We start with a 114-residue nanobody set against an antibiotic biosynthesis monooxygenase from Aliiruegeria.

The target's sequence: MKPPVYSLVDFKVRTEKLGYARRRMRKAEQFARSKPGVLQFHFLQDHADPTVFTGYGIFASNDDLDSYRSSMQEMSENDSEFNDMLDPKLPMSVRVLDRI

The starting nanobody: QVQLVESGGGLVQVGGSLRLSCVVSGSIFLFANVGWYRQAPGKRREMVADIKVNGRTNYAGSVKGRFTISRDNAKKTSYLQMNNVKPEDTGVYYCRLGFGRTYWGQGTQVTVSS

Nothing here is measured: structures and binding effects alike are computed predictions. Numbering runs sequentially along each chain, without an antibody scheme.

In the nanobody's CDR1, Ser27, Leu30 and Phe31 cover a patch where target strands meet a helix, and Asn33 hydrogen-bonds to the target's Gln73. Val53 and Asn54 of CDR2 rest on that helix, while CDR3 reaches from target Gln73 to Asn83.

How would the binder fare with Phe31 to Leu and Arg101 to Ile? Phe31 lies against target Val9, Arg69, Met72 and Met92, and Arg101 against target Asn83. Likely worse than the start. No reliable pose emerges; leucine may underfill the ring's hydrophobic site, but either mutation could be responsible.

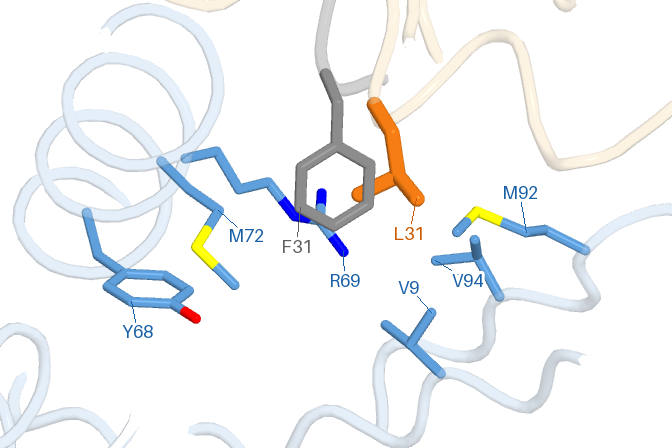
Phe31 to Leu, with the old side chain gray, the new one orange, and target residues including Val9, Met72 and Met92 blue. Here and below, any dashes link polar atoms that lie close in one sampled model; the discussion ignores those that don't recur across predictions.

Is it neutral to change Leu30 to Pro and Phe31 to Lys? Leu30 touches target Arg69 and Val94, beside Phe31's site. No, it is predicted to be detrimental. The binder's placement becomes uncertain, perhaps because proline constrains the loop or lysine brings charge to a greasy surface.

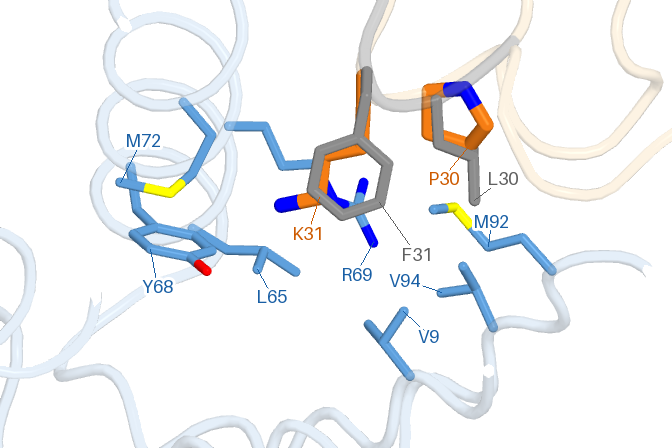
Leu30 to Pro and Phe31 to Lys, overlaid on the earlier pose near target Arg69, Met72 and Val94.

Would Val53 to Ala with Gly100 to Ser mature affinity? Val53 rests on target Arg69, Ser70 and Gln73; Gly100 grazes target Ser76, Glu77 and Asn83. No, predicted affinity erodes. Without a dependable pose, lost packing at position 53 is only a guess.

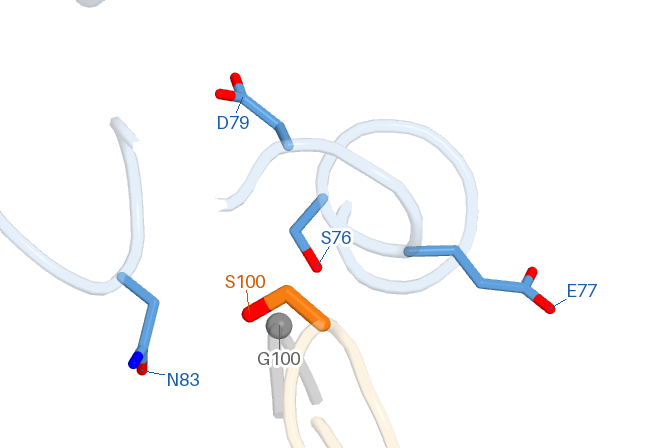
Gly100 to Ser, overlaid on the earlier pose near target Ser76, Glu77 and Asn83.

Are Gly98 to Ala and Phe99 to Leu likely to strengthen binding? Gly98's backbone hydrogen-bonds to target Gln73, and Phe99 presses against target Gln73, Ser76 and Phe82. No, they are expected to weaken it. The new contacts are unresolved, though losing an aromatic partner for Phe82 could matter.

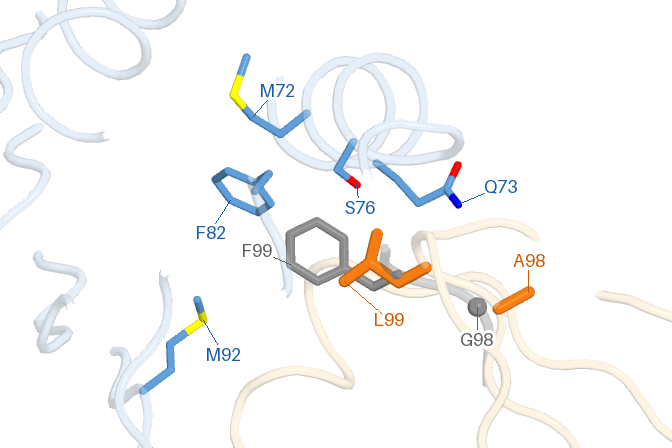
Gly98 to Ala and Phe99 to Leu, overlaid on the earlier pose near target Gln73 and Phe82.

How would Val53 to Ala with Phe99 to Leu fare, changing two residues that meet target Gln73? Likely worse than the start. The model cannot settle on a placement; both side chains shrink, which may leave the helix poorly covered.

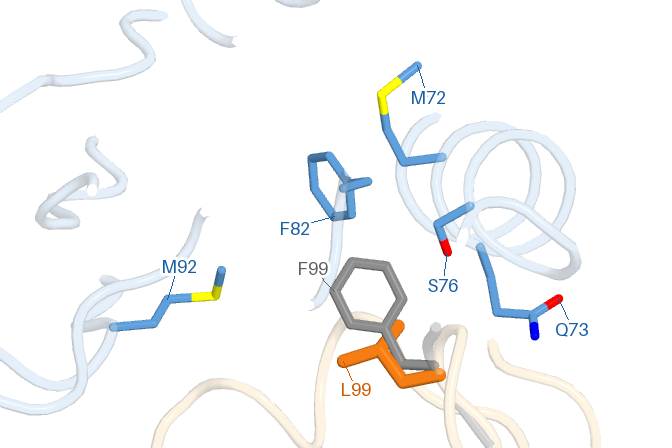
Phe99 to Leu, overlaid on the earlier pose near target Gln73, Ser76 and Phe82.

Is Gly100 to Gln with Tyr103 to Arg neutral, given that both old residues only brush target Asn83? No, the prediction is unfavorable. There is no trustworthy pose, and such light contacts do not explain the loss.

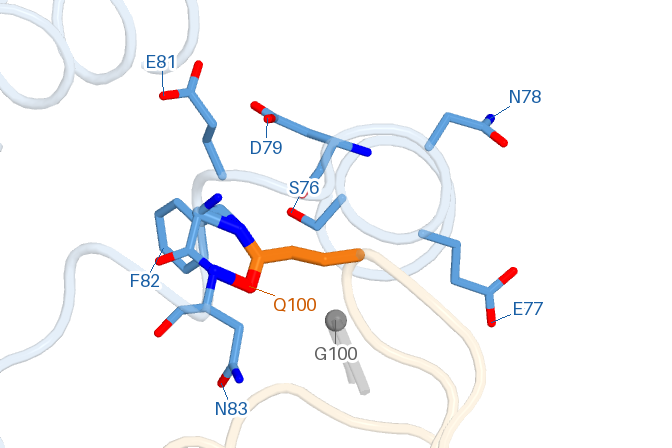
Gly100 to Gln near target Ser76, Glu77 and Asn83.

Would Phe99 to Ser mature affinity, replacing the ring beside target Gln73, Ser76 and Phe82? No, computed affinity falls. The pose is uncertain, but this step isolates position 99 and suggests that a small polar group cannot replace the ring's packing.

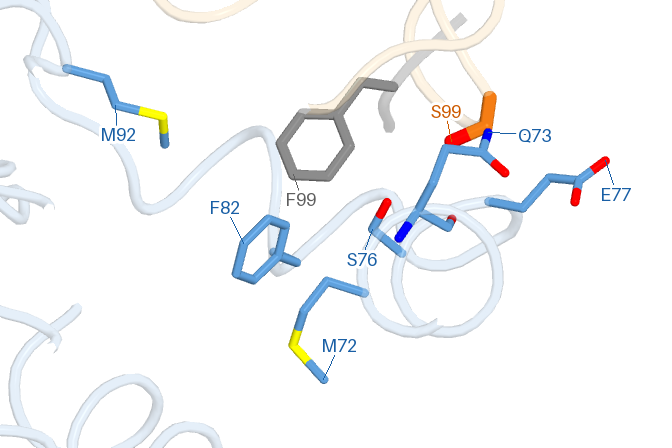
Phe99 to Ser, overlaid on the earlier pose near target Gln73, Ser76 and Phe82.

Are Gly98 to Leu and Gly100 to Ile likely to strengthen binding? The first glycine bonds to target Gln73; the second skims target Ser76, Glu77 and Asn83. No, modelled binding weakens. No convincing arrangement appears, and two bulky additions may distort CDR3.

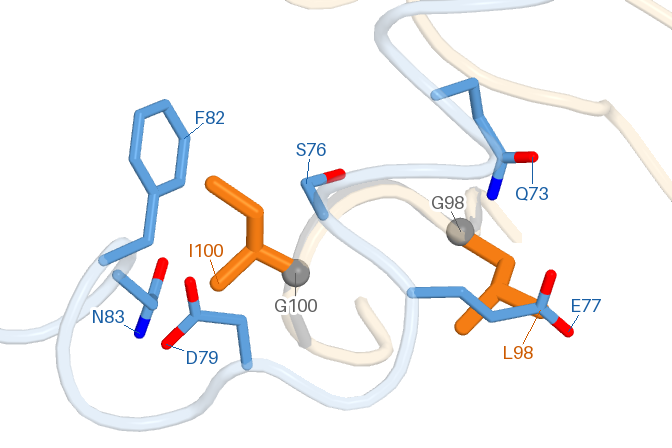
Gly98 to Leu and Gly100 to Ile, overlaid on the earlier pose near target Gln73, Ser76 and Glu77.

How would the binder do with Ala32 to Gln and Gly100 to Asn? Ala32 lightly touches target Gln73, and Gly100 sits by target Ser76. Likely worse than the start. Placement is again doubtful. Position 100 may favor glycine's flexibility, but it has never changed alone.

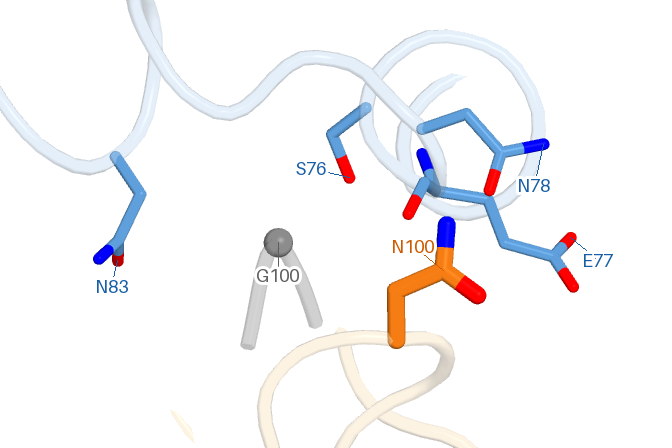
Gly100 to Asn, overlaid on the earlier pose near target Ser76, Glu77 and Asn83.

Is Val53 to Ile with Phe99 to Gly neutral? Both old side chains lean on the helix around target Gln73. No, it is computed to be detrimental. The contacts cannot be read reliably; removing the ring is a plausible cause, although isoleucine may contribute.

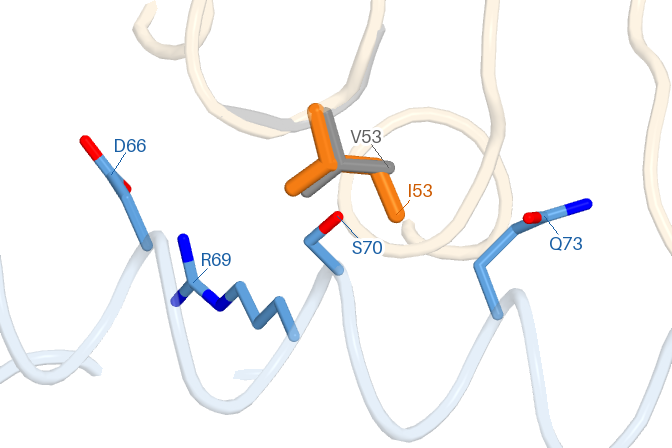
Val53 to Ile, overlaid on the earlier pose near target Arg69, Ser70 and Gln73.

Would Ile28 to Leu, at a CDR1 position just reaching target Met92, mature affinity? Yes, predicted affinity improves, and this becomes the working design. Leu28 now packs against Met92, and the binder's Gly100 gains a backbone hydrogen bond to target Ser76. Moving the side chain's branch outward probably fits the methionine better.

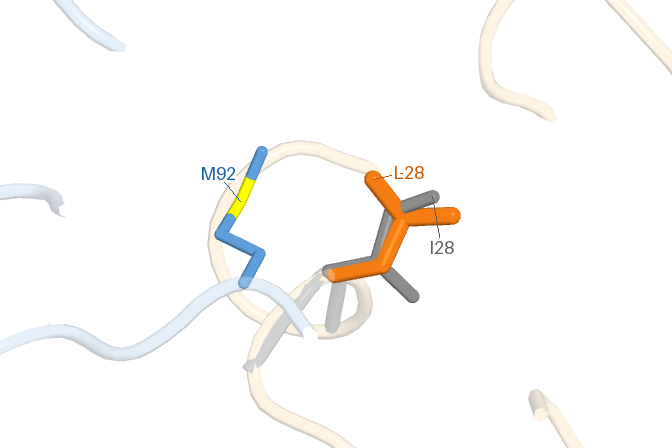
Ile28 to Leu beside target Met92.

Is Gly98 to Lys, where the backbone bonds to target Gln73, likely to strengthen binding? No, predicted binding is far weaker, so the working design stands. The variant has no credible pose from which to read a cause.

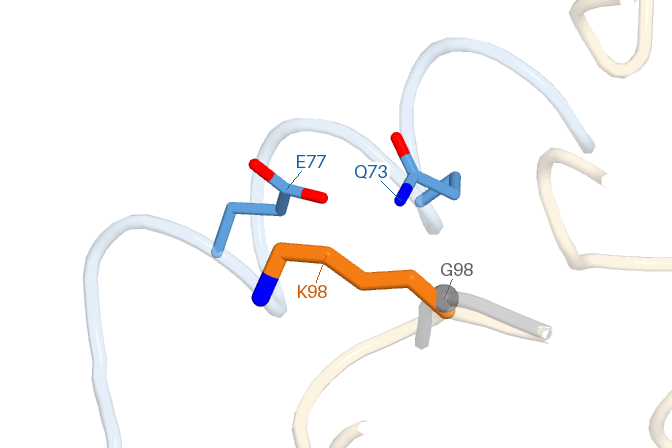
Gly98 to Lys, overlaid on the earlier pose near target Gln73 and Glu77.

How would Gly55 to Arg together with Gly98 to Lys fare? Gly55, in CDR2, has no steady target contact, while Gly98 has its bond to target Gln73. Likely better than the working design, and both are carried forward. Lys98 keeps the backbone bond, and Arg55 just reaches target Asp66. Only Arg55 separates this variant from the previous one, so it helps when Lys98 is present. Charge attraction may contribute, but so faint a contact hardly explains the reversal.

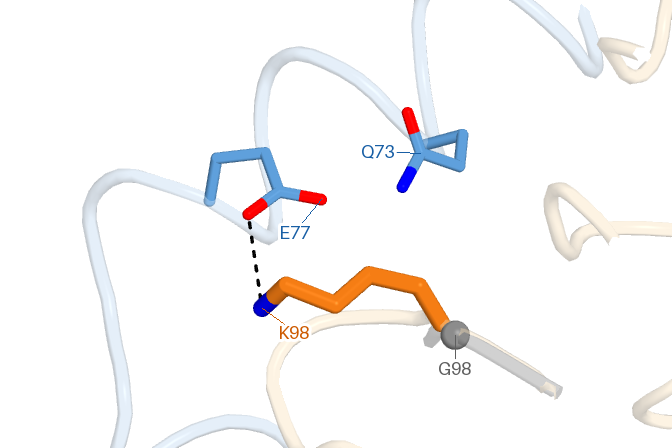
Gly98 to Lys near target Gln73 and Glu77.

Is Arg101 to Gly with Thr102 to Ser neutral? Arg101 now meets target Asn83 through both packing and a backbone hydrogen bond; Thr102 has no lasting contact. No, it is predicted to be beneficial, and both join the working design. Gly101 keeps the bond, and Ser102 stays uninvolved. The binder's Gln1 shifts from target Pro88 to Leu86, and its Phe31 gains target Tyr68. A trimmer loop may seat better, though neither mutation can take the credit alone.

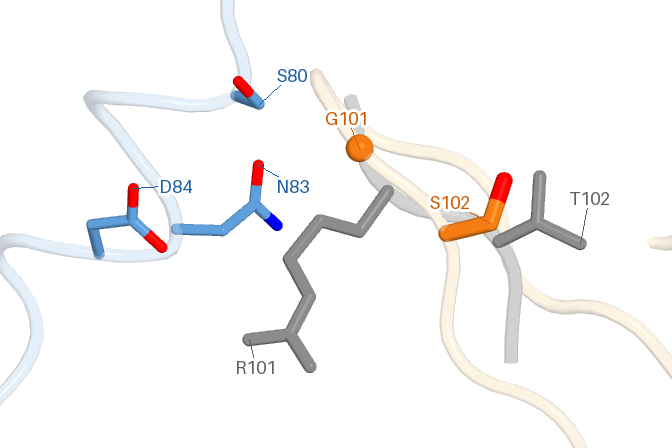
Arg101 to Gly and Thr102 to Ser near target Ser80, Asn83 and Asp84.

Would Gly101 to Asn, at that backbone bond to target Asn83, mature affinity? No, it erodes predicted affinity, and glycine stays. Asn101 rests against Asn83 without the bond. The binder's Arg55 gains a salt bridge to target Asp66, but its Gln1, Phe31 and Phe99 lose target Leu86, Tyr68 and Met72, respectively. The backbone bond, which both arginine and glycine make, seems more useful here than side-chain packing.

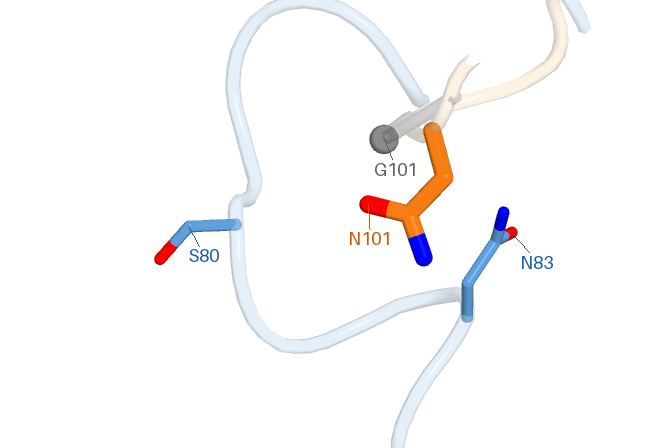
Gly101 to Asn near target Ser80 and Asn83.

Are Ser27 to Phe and Leu30 to Glu likely to strengthen binding? Ser27 lies along target Met92, Ser93 and Val94, and Leu30 against target Arg69 and Val94. No, they are predicted to weaken it greatly, and neither is kept. Phe27 merely grazes Met92, while Glu30 retains leucine's partners. The binder's Lys98 gains a salt bridge to target Glu77, but its Gln1 loses target Leu86 and its Gly101 loses the bond to target Asn83. The ring may not fit, or glutamate may sit poorly against nonpolar Val94.

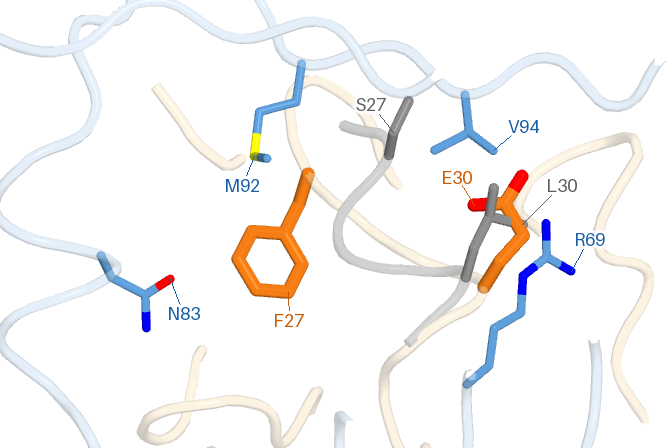
Ser27 to Phe and Leu30 to Glu near target Arg69, Met92 and Val94, with the old binder overlaid on the new pose.

How would Val53 to Asn fare, where valine covers target Arg69, Ser70 and Gln73? Likely worse than the working design, so valine remains. Asn53 hydrogen-bonds to Ser70 and the backbone of Arg69, and the binder's Asn54 also bonds to Ser70, but packing against Gln73 disappears. The new bonds may not repay that loss and the cost of shedding water.

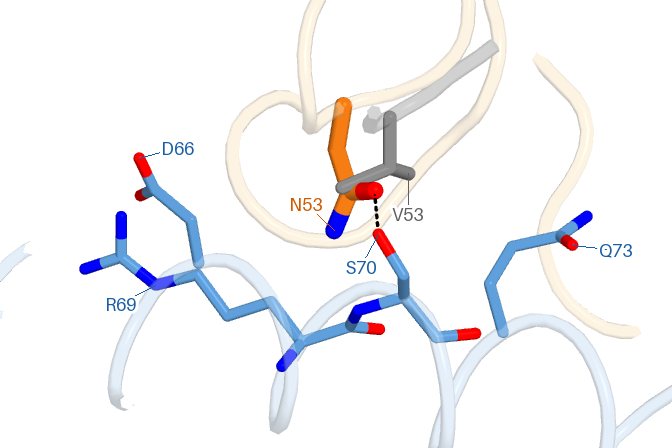
Val53 to Asn near target Arg69, Ser70 and Gln73.

Is Val53 to Leu neutral on that same stretch of helix? No, it is predicted to be strongly detrimental. Leu53 holds target Arg69 and Ser70 but loses Gln73. The binder's Phe31 and Phe99 lose target Tyr68 and Met72, and its Gly101 loses the bond to target Asn83. The longer side chain probably shifts the whole binder.

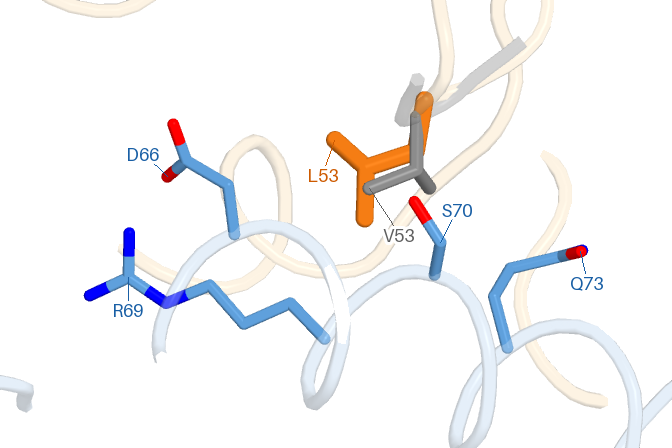
Val53 to Leu near target Arg69, Ser70 and Gln73.

The best design therefore carries Ile28 to Leu, Gly55 to Arg, Gly98 to Lys, Arg101 to Gly and Thr102 to Ser. It is predicted to bind far better than the start, with a confidently modelled interface.

Its sequence: QVQLVESGGGLVQVGGSLRLSCVVSGSLFLFANVGWYRQAPGKRREMVADIKVNRRTNYAGSVKGRFTISRDNAKKTSYLQMNNVKPEDTGVYYCRLKFGGSYWGQGTQVTVSS

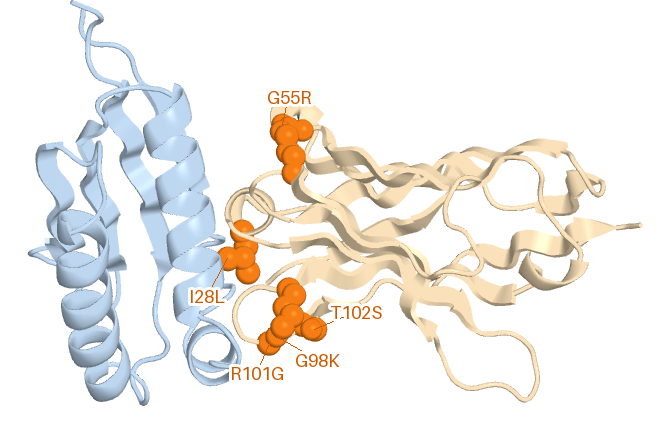
The final complex, with the target pale blue, the binder pale orange and side chains that differ from the start as orange spheres.

What, then, does this target want? Over its Met92 to Val94 stretch and neighboring Arg69, the predictions favor a binder with small Ser27 and nonpolar Leu28 and Leu30. They favor aromatic rings at binder positions 31, against target Val9, Tyr68 and Arg69, and 99, against target Met72, Gln73, Ser76 and Phe82, with compact valine at 53. Hydrogen bonds complete the interface: target Gln73 takes them from the binder's Asn33 and Lys98 backbone, and target Asn83 from the binder's Tyr103 and the backbones of Phe99 and Gly101.

The predictions argue against removing those rings, making position 53 longer or polar, and introducing Lys98 without Arg55. Less firmly, because the mutations come in pairs, they disfavor bulk at 27, charge at 30 or 31, and replacing Gly100. Nor do they reward an added salt bridge or hydrogen bond that comes at the expense of this central packing and backbone bonding.